Biochemist: What are the two sequences?

Structural biologist: The target is the protein component of ribonuclease P from Bacillota: MKFTVTIKRNHEFQRLYHKGKSAVTPYLALYCRKNRRMENRLGLTVGKKVGGAVTRNRVRRRVREIYRLHEGELRPGYDIVVVARVKAAFATYRQLERSFLSLADKLGLKAREAGEP

The starting binder is an antibody Fv: VH: EVQLQESGPSLVKPSQTLSLTCSVTGDRLKRYFQSWIRKFPGNKLEYMGYISYTGDTHYHPSLKSRISITRDTSKNQHYLQLSSVTTEDTATYYCANGYLEYWGEGTLVTVSA VL: DIVLTQSPATLSVTPGDSVSLSCRASQSIDSALHWYQQKSHESPRLLIKYASQSLSGIPSRFSGSGSGTDFTLSINSVETEDFGMYFCQQGDDQSLTFGGGTKLEIK

Co-folded model of the target and the binder:
Amino acid sequence: MKFTVTIKRNHEFQRLYHKGKSAVTPYLALYCRKNRRMENRLGLTVGKKVGGAVTRNRVRRRVREIYRLHEGELRPGYDIVVVARVKAAFATYRQLERSFLSLADKLGLKAREAGEP
Amino acid sequence: EVQLQESGPSLVKPSQTLSLTCSVTGDRLKRYFQSWIRKFPGNKLEYMGYISYTGDTHYHPSLKSRISITRDTSKNQHYLQLSSVTTEDTATYYCANGYLEYWGEGTLVTVSA
Amino acid sequence: DIVLTQSPATLSVTPGDSVSLSCRASQSIDSALHWYQQKSHESPRLLIKYASQSLSGIPSRFSGSGSGTDFTLSINSVETEDFGMYFCQQGDDQSLTFGGGTKLEIK
């Protein structure tokens, strides 16, 4: 990832869950909060209810790849947590991608005009 | 991954606007996320601000009333304007990519009457 | 602003010595601390990012450690090309700040 670092500490996730803006689709929940940095910070949560380890890892890889391919469309300076919902285990890549992008747009994470390539 | 080169006048008079250009090549997204930094006599570095790949800007609060960072993506250039300069603005000015991984060569700008 | 205090201001060593340079932040910046080298008439060069992350093309004798407020750049067996200025820089707040620098010079 070019413009994003990983959120690793549990208290950072908890702050977003409690104080962040959020939106949901059947597949994903997205939490975000403006940060003071010049980079985005990304956390991914795939809970045990989504499936076994193989399934959870596949969902995590797909969501991370979707983020990576679209991170240039997202404004800098946000903390973002993506939570996979149970239906994410049964989603196609394209369903996850549309879900992520619609949530990012709804939460104001996308530039008003498409980012310059 | 990116290469940067500053250009502009080396001498500016007090009260004028300092205008510098940074020409950038390399990675497409990284060349659109740019920062300006200056180094004063005595080796003090000061971060001035950035323009991001989405066009969002941030300026250091101490400069916010006098600074403008803009760009022209068709020319792969970004620009620094600092208005109402004084002799205290004499410094070597650097452009760099947004995370300061790659720096230009720097250009000395002297402000004197 | 987050203030970074570097010490010592000057460090005189013989090639082959191992040295440590200190950077202290006025508040916790977690691991958002980066180290730069600047030799005479050159631009700053990034050595270490995020306190301890090594970079391709940087000699392995350079290493970083610390988190929170106290950070260290270590140079194991200084070489003659290592003399120059060293700066720390915080990235925890987008109004980025630099330390005052440590001059590494030949004894």
């Amino acid at each position: 990832m070019k413009f994003t670092v990983t959120i690793k500490r549990n208290h950072e996730f908890q702050r977003l869950y409690h104080k962040g803006k959020s939106a949901v689709t059947p597949y994903l929940a997205l939490y975000c909060r403006k940060n003071r940095r010049m980079e985005n910070r990304l956390g991914l949560t795939v809970g045990k209810k989504v499936g076994g380890a193989v399934t959870r890892n596949r969902v995590r890889r797909r969501v991370r790849e979707i983020y990576r391919l679209h991170e240039g469309e997202l404004r800098p300076g946000y903390d973002i947590v993506v939570v996979a919902r149970v239906k994410a285990a049964f989603a196609t890549y394209r369903q996850l991608e549309r879900s992520f992008l619609s949530l990012a747009d709804k939460l104001g994470l996308k530039a008003r005009e498409a980012g310059e390539p | 991954e990116v290469q940067l080169q500053e250009s502009g006048p080396s001498l500016v008079k007090p009260s004028q606007t300092l205008s510098l250009t940074c020409s950038v090549t390399g990675d497409r997204l990284k060349r659109y996320f740019q920062s300006w930094i200056r180094k004063f006599p005595g080796n003090k570095l000061e971060y001035m601000g950035y323009i991001s790949y989405t066009g969002d800007t941030h300026y250091h609060p101490s400069l916010k009333s006098r600074i403008s960072i803009t760009r022209d993506t068709s020319k792969n250039q970004h620009y620094l304007q600092l208005s109402s300069v004084t002799t205290e603005d004499t410094a070597t000015y650097y452009c760099a990519n947004g995370y300061l991984e790659y720096w230009g060569e720097g250009t000395l700008v002297t402000v004197s009457a | 602003d987050i203030v970074l205090t570097q010490s010592p201001a000057t460090l005189s060593v013989t090639p082959g010595d191992s040295v440590s340079l200190s950077c202290r932040a006025s508040q916790s910046i977690d691991s958002a601390l980066h180290w730069y080298q600047q030799k005479s008439h050159e631009s700053p060069r990034l050595l270490i990012k995020y306190a301890s992350q090594s970079l391709s093309g940087i000699p392995s004798r350079f290493s970083g450690s610390g988190s929170g407020t106290d950070f260290t750049l270590s140079i194991n067996s200084v070489e003659t090309e290592d003399f120059g200025m060293y700066f720390c820089q915080q990235g925890d707040d987008q109004s980025l700040t630099f330390g005052g620098g440590t001059k590494l010079e030949i004894k």

Numbering runs sequentially along each chain. Binder residues are marked heavy or light, and the rest are the target's. All structures, and all gains, losses and neutral effects, are computational estimates rather than measurements.

Biochemist: Where is the site?

Structural biologist: It is mostly loops. The heavy chain covers Lys2, Phe3, the stretch from Gly72 to Pro76 and the C-terminal tail. The light chain faces Val5, Arg9, Arg36 and Arg37. Both reach Met38 and Glu39.

Biochemist: What does light Ala32Trp do in CDR-L1?

Structural biologist: It is predicted to be deleterious. The alanine only grazes Arg37, whereas tryptophan lies against Arg37, Glu39 and Arg41. Meanwhile, heavy Asp27 loses its salt bridge to Lys2 and heavy Leu29 leaves Phe3, so the bulky ring may disturb the wider fit.

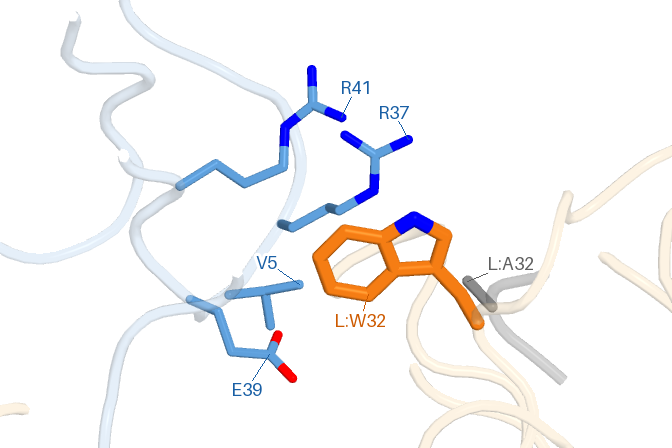
Light Ala32Trp near Arg37, Glu39 and Arg41, with the old side chain gray, the new one orange and target residues blue. These views use one predicted model apiece and draw its polar contacts as dashes; the description keeps to bonds found in a majority of the models.

Biochemist: And heavy Arg28Ser/heavy Tyr99Gly/light Asp92His?

Structural biologist: Predicted affinity is far lower. Originally, heavy Arg28 in CDR-H1 touches Pro117, heavy Tyr99 in CDR-H3 contacts Phe3, Met38 and Glu39, and light Asp92 in CDR-L3 pairs with Arg37. The variant has no reliable pose, and the blame cannot be divided.

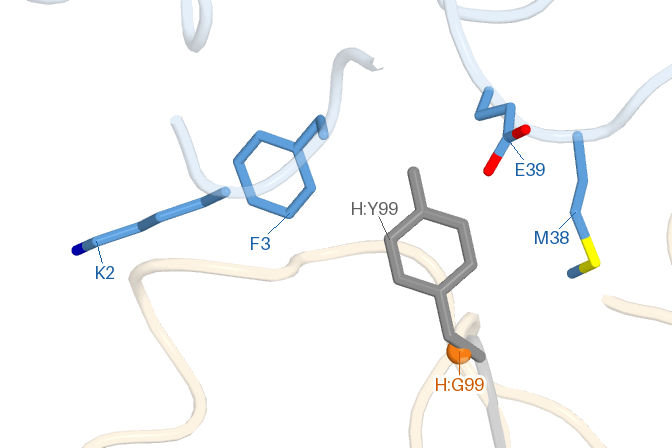
Heavy Tyr99Gly overlaid on the earlier pose, with Phe3, Met38 and Glu39.

Biochemist: How about heavy Asp27Ile/heavy Arg28Ser/light Leu96Ile?

Structural biologist: It ranks far worse. The edits remove the charge that pairs with Lys2, shorten the side chain touching Pro117, and reshape a CDR-L3 contact with Met38. The model cannot place this variant with confidence, so the cause stays open.

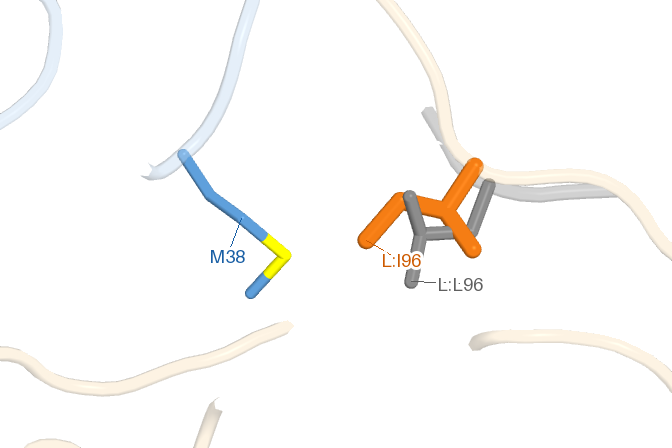
Light Leu96Ile overlaid on the earlier pose, beside Met38.

Biochemist: What about light Asp92Tyr?

Structural biologist: It underperforms in silico. Tyrosine rests against Arg37 but cannot replace the salt bridge. The pose shifts, and heavy Asp27 and heavy Leu29 let go of the N-terminus, although heavy Tyr32 gains Phe3 and heavy Phe33 gains Pro76. I infer that an acid suits this arginine-rich loop.

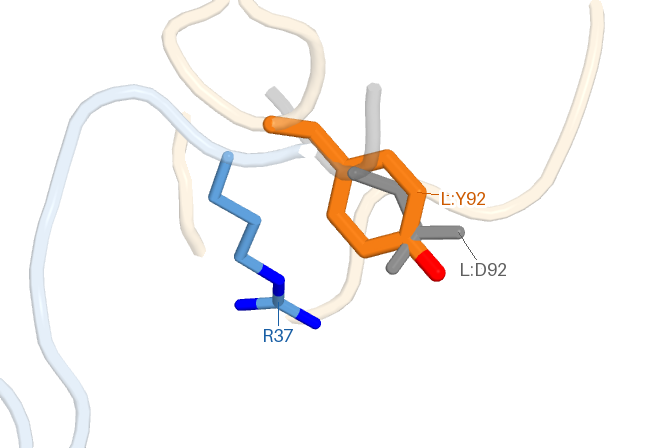
Light Asp92Tyr beside Arg37.

Biochemist: The next step is heavy Phe33Asp/heavy Tyr50Phe/light Tyr50Ser.

Structural biologist: That is predicted to be very harmful. At the start, heavy Phe33 in CDR-H1 covers Phe3 and Met38, heavy Tyr50 in CDR-H2 touches Met38, and light Tyr50 in CDR-L2 contacts Val5 and hydrogen-bonds to Glu39. No dependable pose emerges. Putting a charge against nonpolar side chains is one plausible cost.

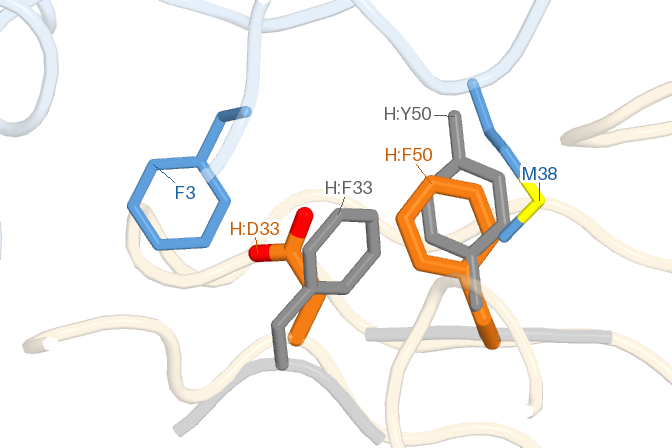
Heavy Phe33Asp/heavy Tyr50Phe overlaid on the earlier pose, with Phe3 and Met38.

Biochemist: And heavy Tyr99Leu?

Structural biologist: It is predicted to be beneficial and becomes the running best. Tyrosine's packing with Phe3 and Glu39 goes, along with its hydrogen bonds to the Phe3 and Met38 backbone; leucine keeps only Met38. Heavy Phe33 and heavy Thr54 gain Pro76, while heavy Asp27 and heavy Leu29 release the N-terminus. A smaller hydrophobic side chain may let the heavy chain settle toward Pro76.

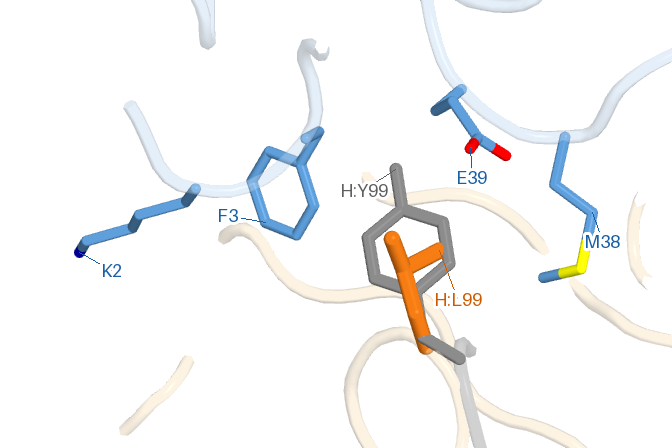
Heavy Tyr99Leu with Phe3, Met38 and Glu39.

Biochemist: Building on that, heavy Ser35Thr/heavy Gly98Ser/light Tyr50Arg?

Structural biologist: Predicted affinity is lower. The heavy positions, in CDR-H1 and CDR-H3, skim Met38 before and after. The arginine finds no stable partner, giving up tyrosine's contacts with Val5 and Glu39, which may be the main cost. Heavy Thr54 also loses Pro76, and light Gln94 loses Met38.

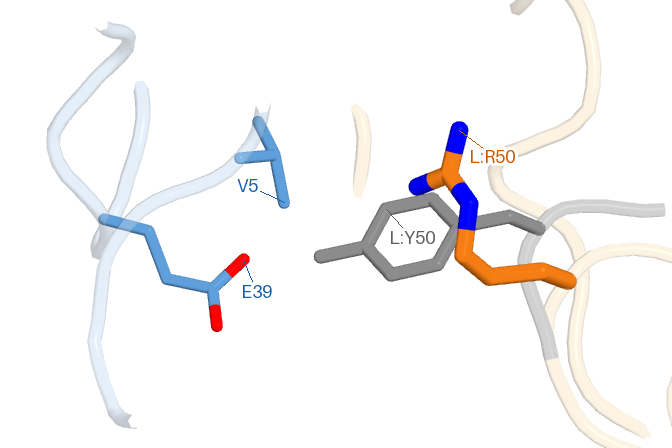
Light Tyr50Arg with Val5 and Glu39.

Biochemist: What happens with heavy Arg31Lys/heavy Phe33Leu/light Tyr50Lys?

Structural biologist: It ranks much worse. In CDR-H1, heavy Lys31 loses arginine's faint contact with Phe3, and heavy Leu33 keeps Met38 and Pro76 but misses Phe3. Light Lys50 hardly reaches Val5 and makes no bond to Glu39. Heavy Tyr53 and heavy Thr54 leave Pro76. Losing both rings probably thins the packing.

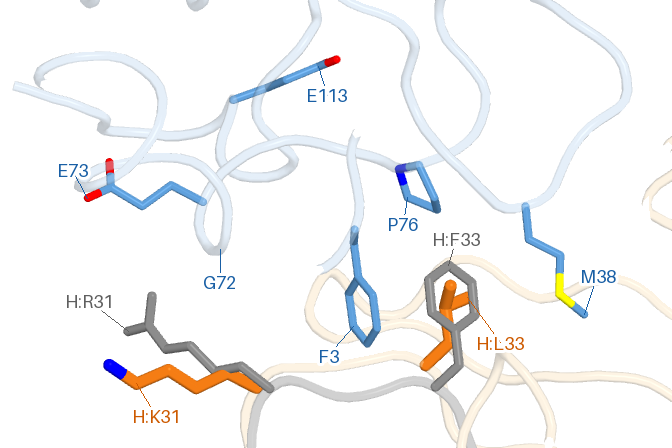
Heavy Phe33Leu/heavy Arg31Lys with Phe3, Met38 and Pro76.

Biochemist: Light Gly91Glu, in CDR-L3?

Structural biologist: It is predicted to be strongly deleterious. The glycine just brushes Arg37 and Glu39, and with glutamate the pose becomes uncertain. A long acid may be crowded here or repelled by Glu39.

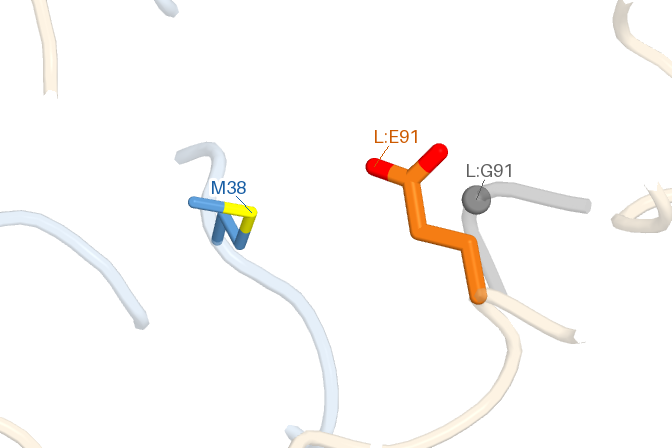
Light Gly91Glu near Met38.

Biochemist: And light Asp93His, in the same loop?

Structural biologist: It is predicted to be neutral and is not kept. Histidine packs against Arg36 where aspartate forms a salt bridge. Light Asp92 takes over that bridge, which may compensate.

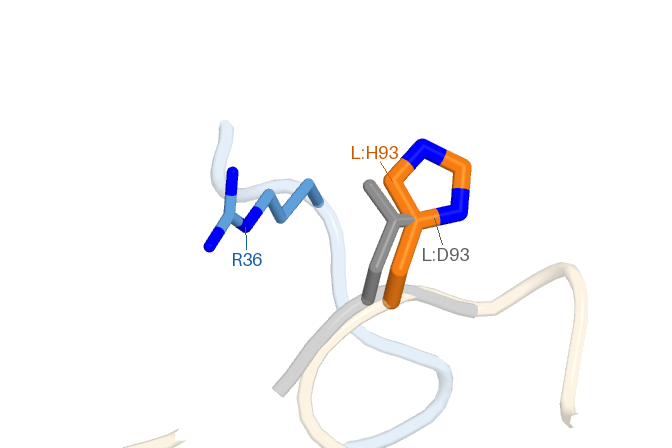
Light Asp93His beside Arg36.

Biochemist: What does heavy Ser35Lys do?

Structural biologist: It underperforms badly in silico. Serine makes only glancing contact with Met38, and the lysine variant has no trustworthy pose. There is probably little room for a long, charged side chain beneath that methionine.

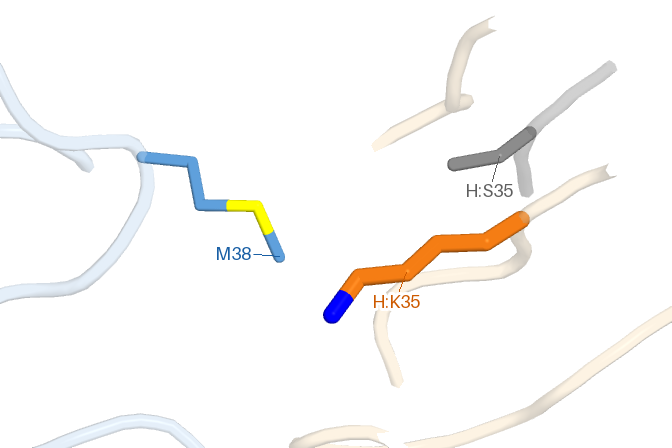
Heavy Ser35Lys near Met38.

Biochemist: How does heavy Thr54Val/light Gln94Arg fare?

Structural biologist: Predicted affinity is higher, and both edits join the running best. In CDR-H2, valine keeps Ala111 but drops Pro76. In CDR-L3, arginine retains glutamine's backbone bond to Arg36 and its packing along Arg36, Arg37 and Met38, and adds hydrogen bonds to the Asn35 and Arg37 backbone. Light Asp92 and light Asp93 also gain contacts with Arg36. Bonding to backbone may explain how arginine suits a basic loop, though neither edit is tested alone.

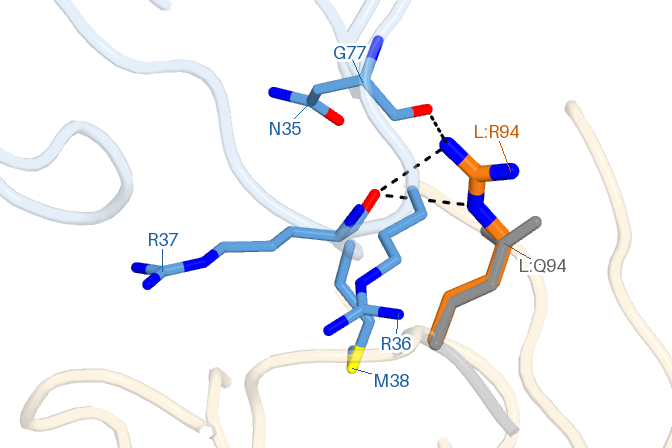
Light Gln94Arg with Asn35, Arg36, Arg37 and Met38.

Biochemist: Then heavy Tyr53Val/light Asp92Tyr/light Arg94Tyr?

Structural biologist: It ranks far worse. Heavy Tyr53, in CDR-H2, normally lies against Phe3, Gly72 and Pro76 and bonds to the Leu74 backbone, while the light pair grips Asn35 through Met38. The variant cannot be placed reliably, perhaps because both regions lose anchors at once.

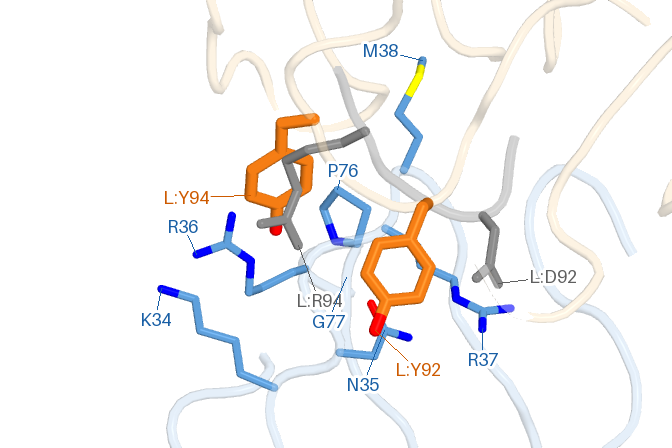
Light Arg94Tyr/light Asp92Tyr with the loop from Asn35 to Met38.

Biochemist: What about heavy Phe33Ile/heavy Tyr53Arg/light Gly91Tyr?

Structural biologist: The combination is predicted to be very harmful. Heavy Ile33 keeps only Met38 and heavy Arg53 only Phe3, so both abandon Pro76. Light Tyr91 merely grazes Arg37. Light Tyr50 loses its bond to Glu39, and framework heavy Arg71 loses a salt bridge to Glu113. The heavy-chain rings seem to cover this surface better than their replacements.

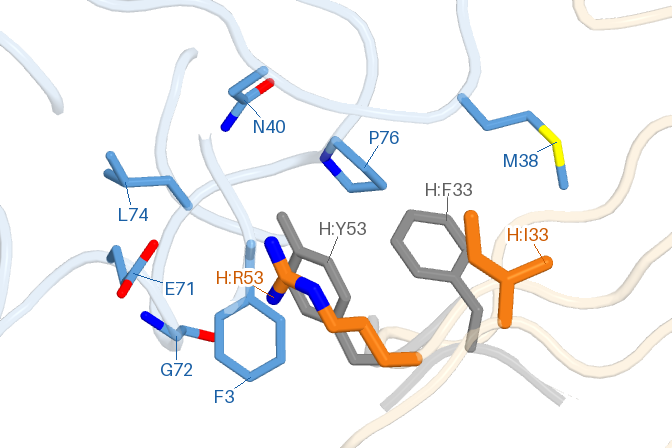
Heavy Tyr53Arg/heavy Phe33Ile with Phe3, Met38, Gly72, Leu74 and Pro76.

Biochemist: And heavy Tyr32Gly/heavy Thr57Ile/heavy Gly98Asn?

Structural biologist: It outperforms the running best in silico and replaces it. In CDR-H1, heavy Gly32 gives up tyrosine's packing with Lys2 and Phe3, leaving a faint touch on Phe3. Heavy Asn98 now packs against Phe3, where glycine only skims Met38, so it may use the vacated space. Heavy position 57, in CDR-H2, has no lasting contact either way. Light Arg94 nears the like-charged Lys34 and heavy Arg71 loses Glu113, so the contacts explain the gain only partly.

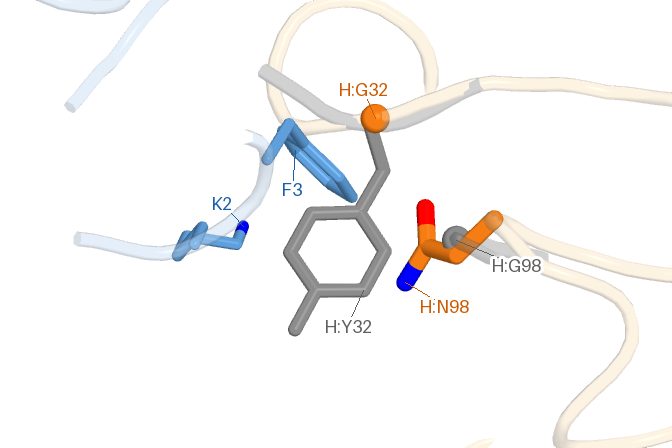
Heavy Gly98Asn/heavy Tyr32Gly with Lys2 and Phe3.

Biochemist: What does heavy Tyr50Ile change?

Structural biologist: It ranks about the same and is set aside. Isoleucine meets Met38 as tyrosine does, suggesting that nonpolar contact is enough. Heavy His58 gains Met38 and heavy Leu99 gains Phe3, while light Leu96 loses Met38 and light Asp93 loses Arg36.

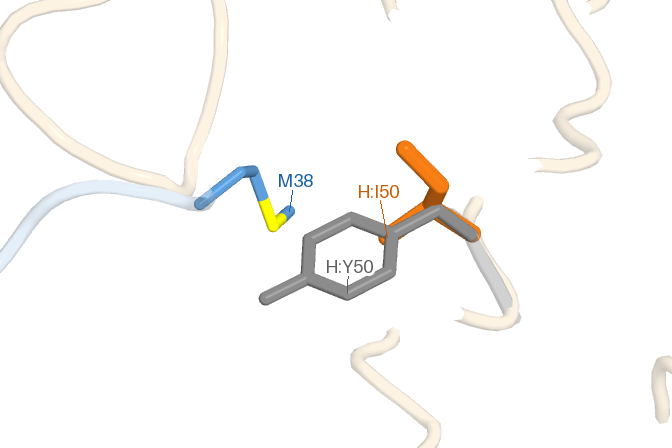
Heavy Tyr50Ile beside Met38.

Biochemist: Heavy Leu29Ile, in CDR-H1?

Structural biologist: Predicted affinity is essentially unchanged, so leucine stays. Neither side chain holds a target contact. Nearby, heavy Arg31 moves away from Lys2 and pairs with Glu116, while heavy Lys30 loses Gly115.

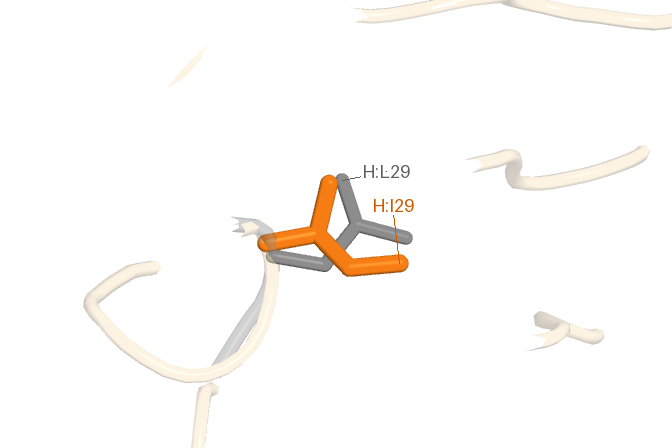
Heavy Leu29Ile, with no target residue close enough to draw.

Biochemist: And heavy Phe33Tyr/light Gly91Pro?

Structural biologist: The pair is predicted to be harmless but is not adopted. Tyrosine preserves the ring's contacts with Phe3, Met38 and Pro76 and adds a hydrogen bond to the Met38 backbone. Proline loses glycine's faint contacts. Heavy Tyr53 gains Pro117, but heavy Arg31 loses its bond there and heavy Leu99 leaves Met38, so the changes may cancel.

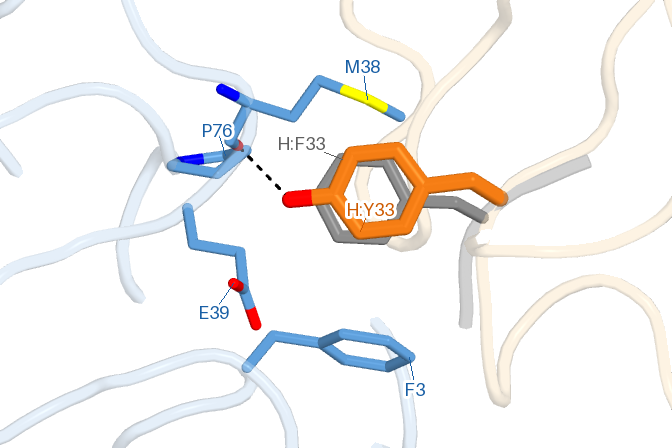
Heavy Phe33Tyr with Phe3, Met38 and Pro76.

Biochemist: Which design is best overall?

Structural biologist: The one carrying heavy Tyr32Gly/heavy Thr54Val/heavy Thr57Ile/heavy Gly98Asn/heavy Tyr99Leu/light Gln94Arg. It ranks far better than the start, with a confidently predicted interface.

Its sequence is: VH: EVQLQESGPSLVKPSQTLSLTCSVTGDRLKRGFQSWIRKFPGNKLEYMGYISYVGDIHYHPSLKSRISITRDTSKNQHYLQLSSVTTEDTATYYCANNLLEYWGEGTLVTVSA VL: DIVLTQSPATLSVTPGDSVSLSCRASQSIDSALHWYQQKSHESPRLLIKYASQSLSGIPSRFSGSGSGTDFTLSINSVETEDFGMYFCQQGDDRSLTFGGGTKLEIK

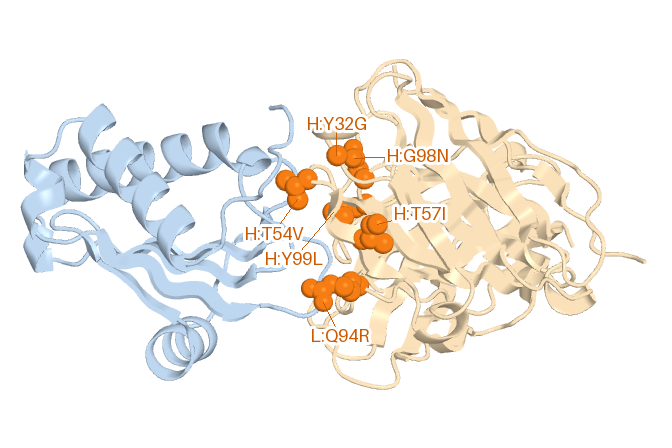
The final complex, with the target pale blue, the binder pale orange and side chains that differ from the start as orange spheres.

Biochemist: So what does this target want from a binder?

Structural biologist: The predictions favor nonpolar cover over Phe3, Met38 and Pro76: aromatic rings at heavy 33 and 53, leucine at heavy 99, and tyrosine or isoleucine at heavy 50, with light Leu96 alongside. They favor light Tyr50 against Val5 and Glu39, and an acid at light 92 for Arg36 and Arg37, while light 93 can give up its charge. Light Arg94 bonding to that loop's backbone and heavy Asn98 against Phe3 belong to improved combinations, without individual proof. Around the rim, heavy Asp56 pairs with Arg75, and heavy Arg28 and heavy Lys30 pair with the tail's Glu116 and Glu113.

They disfavor long, charged side chains at heavy 35 and light 91, tryptophan at light 32, and combinations that strip the rings from heavy 33, heavy 53 or light 50.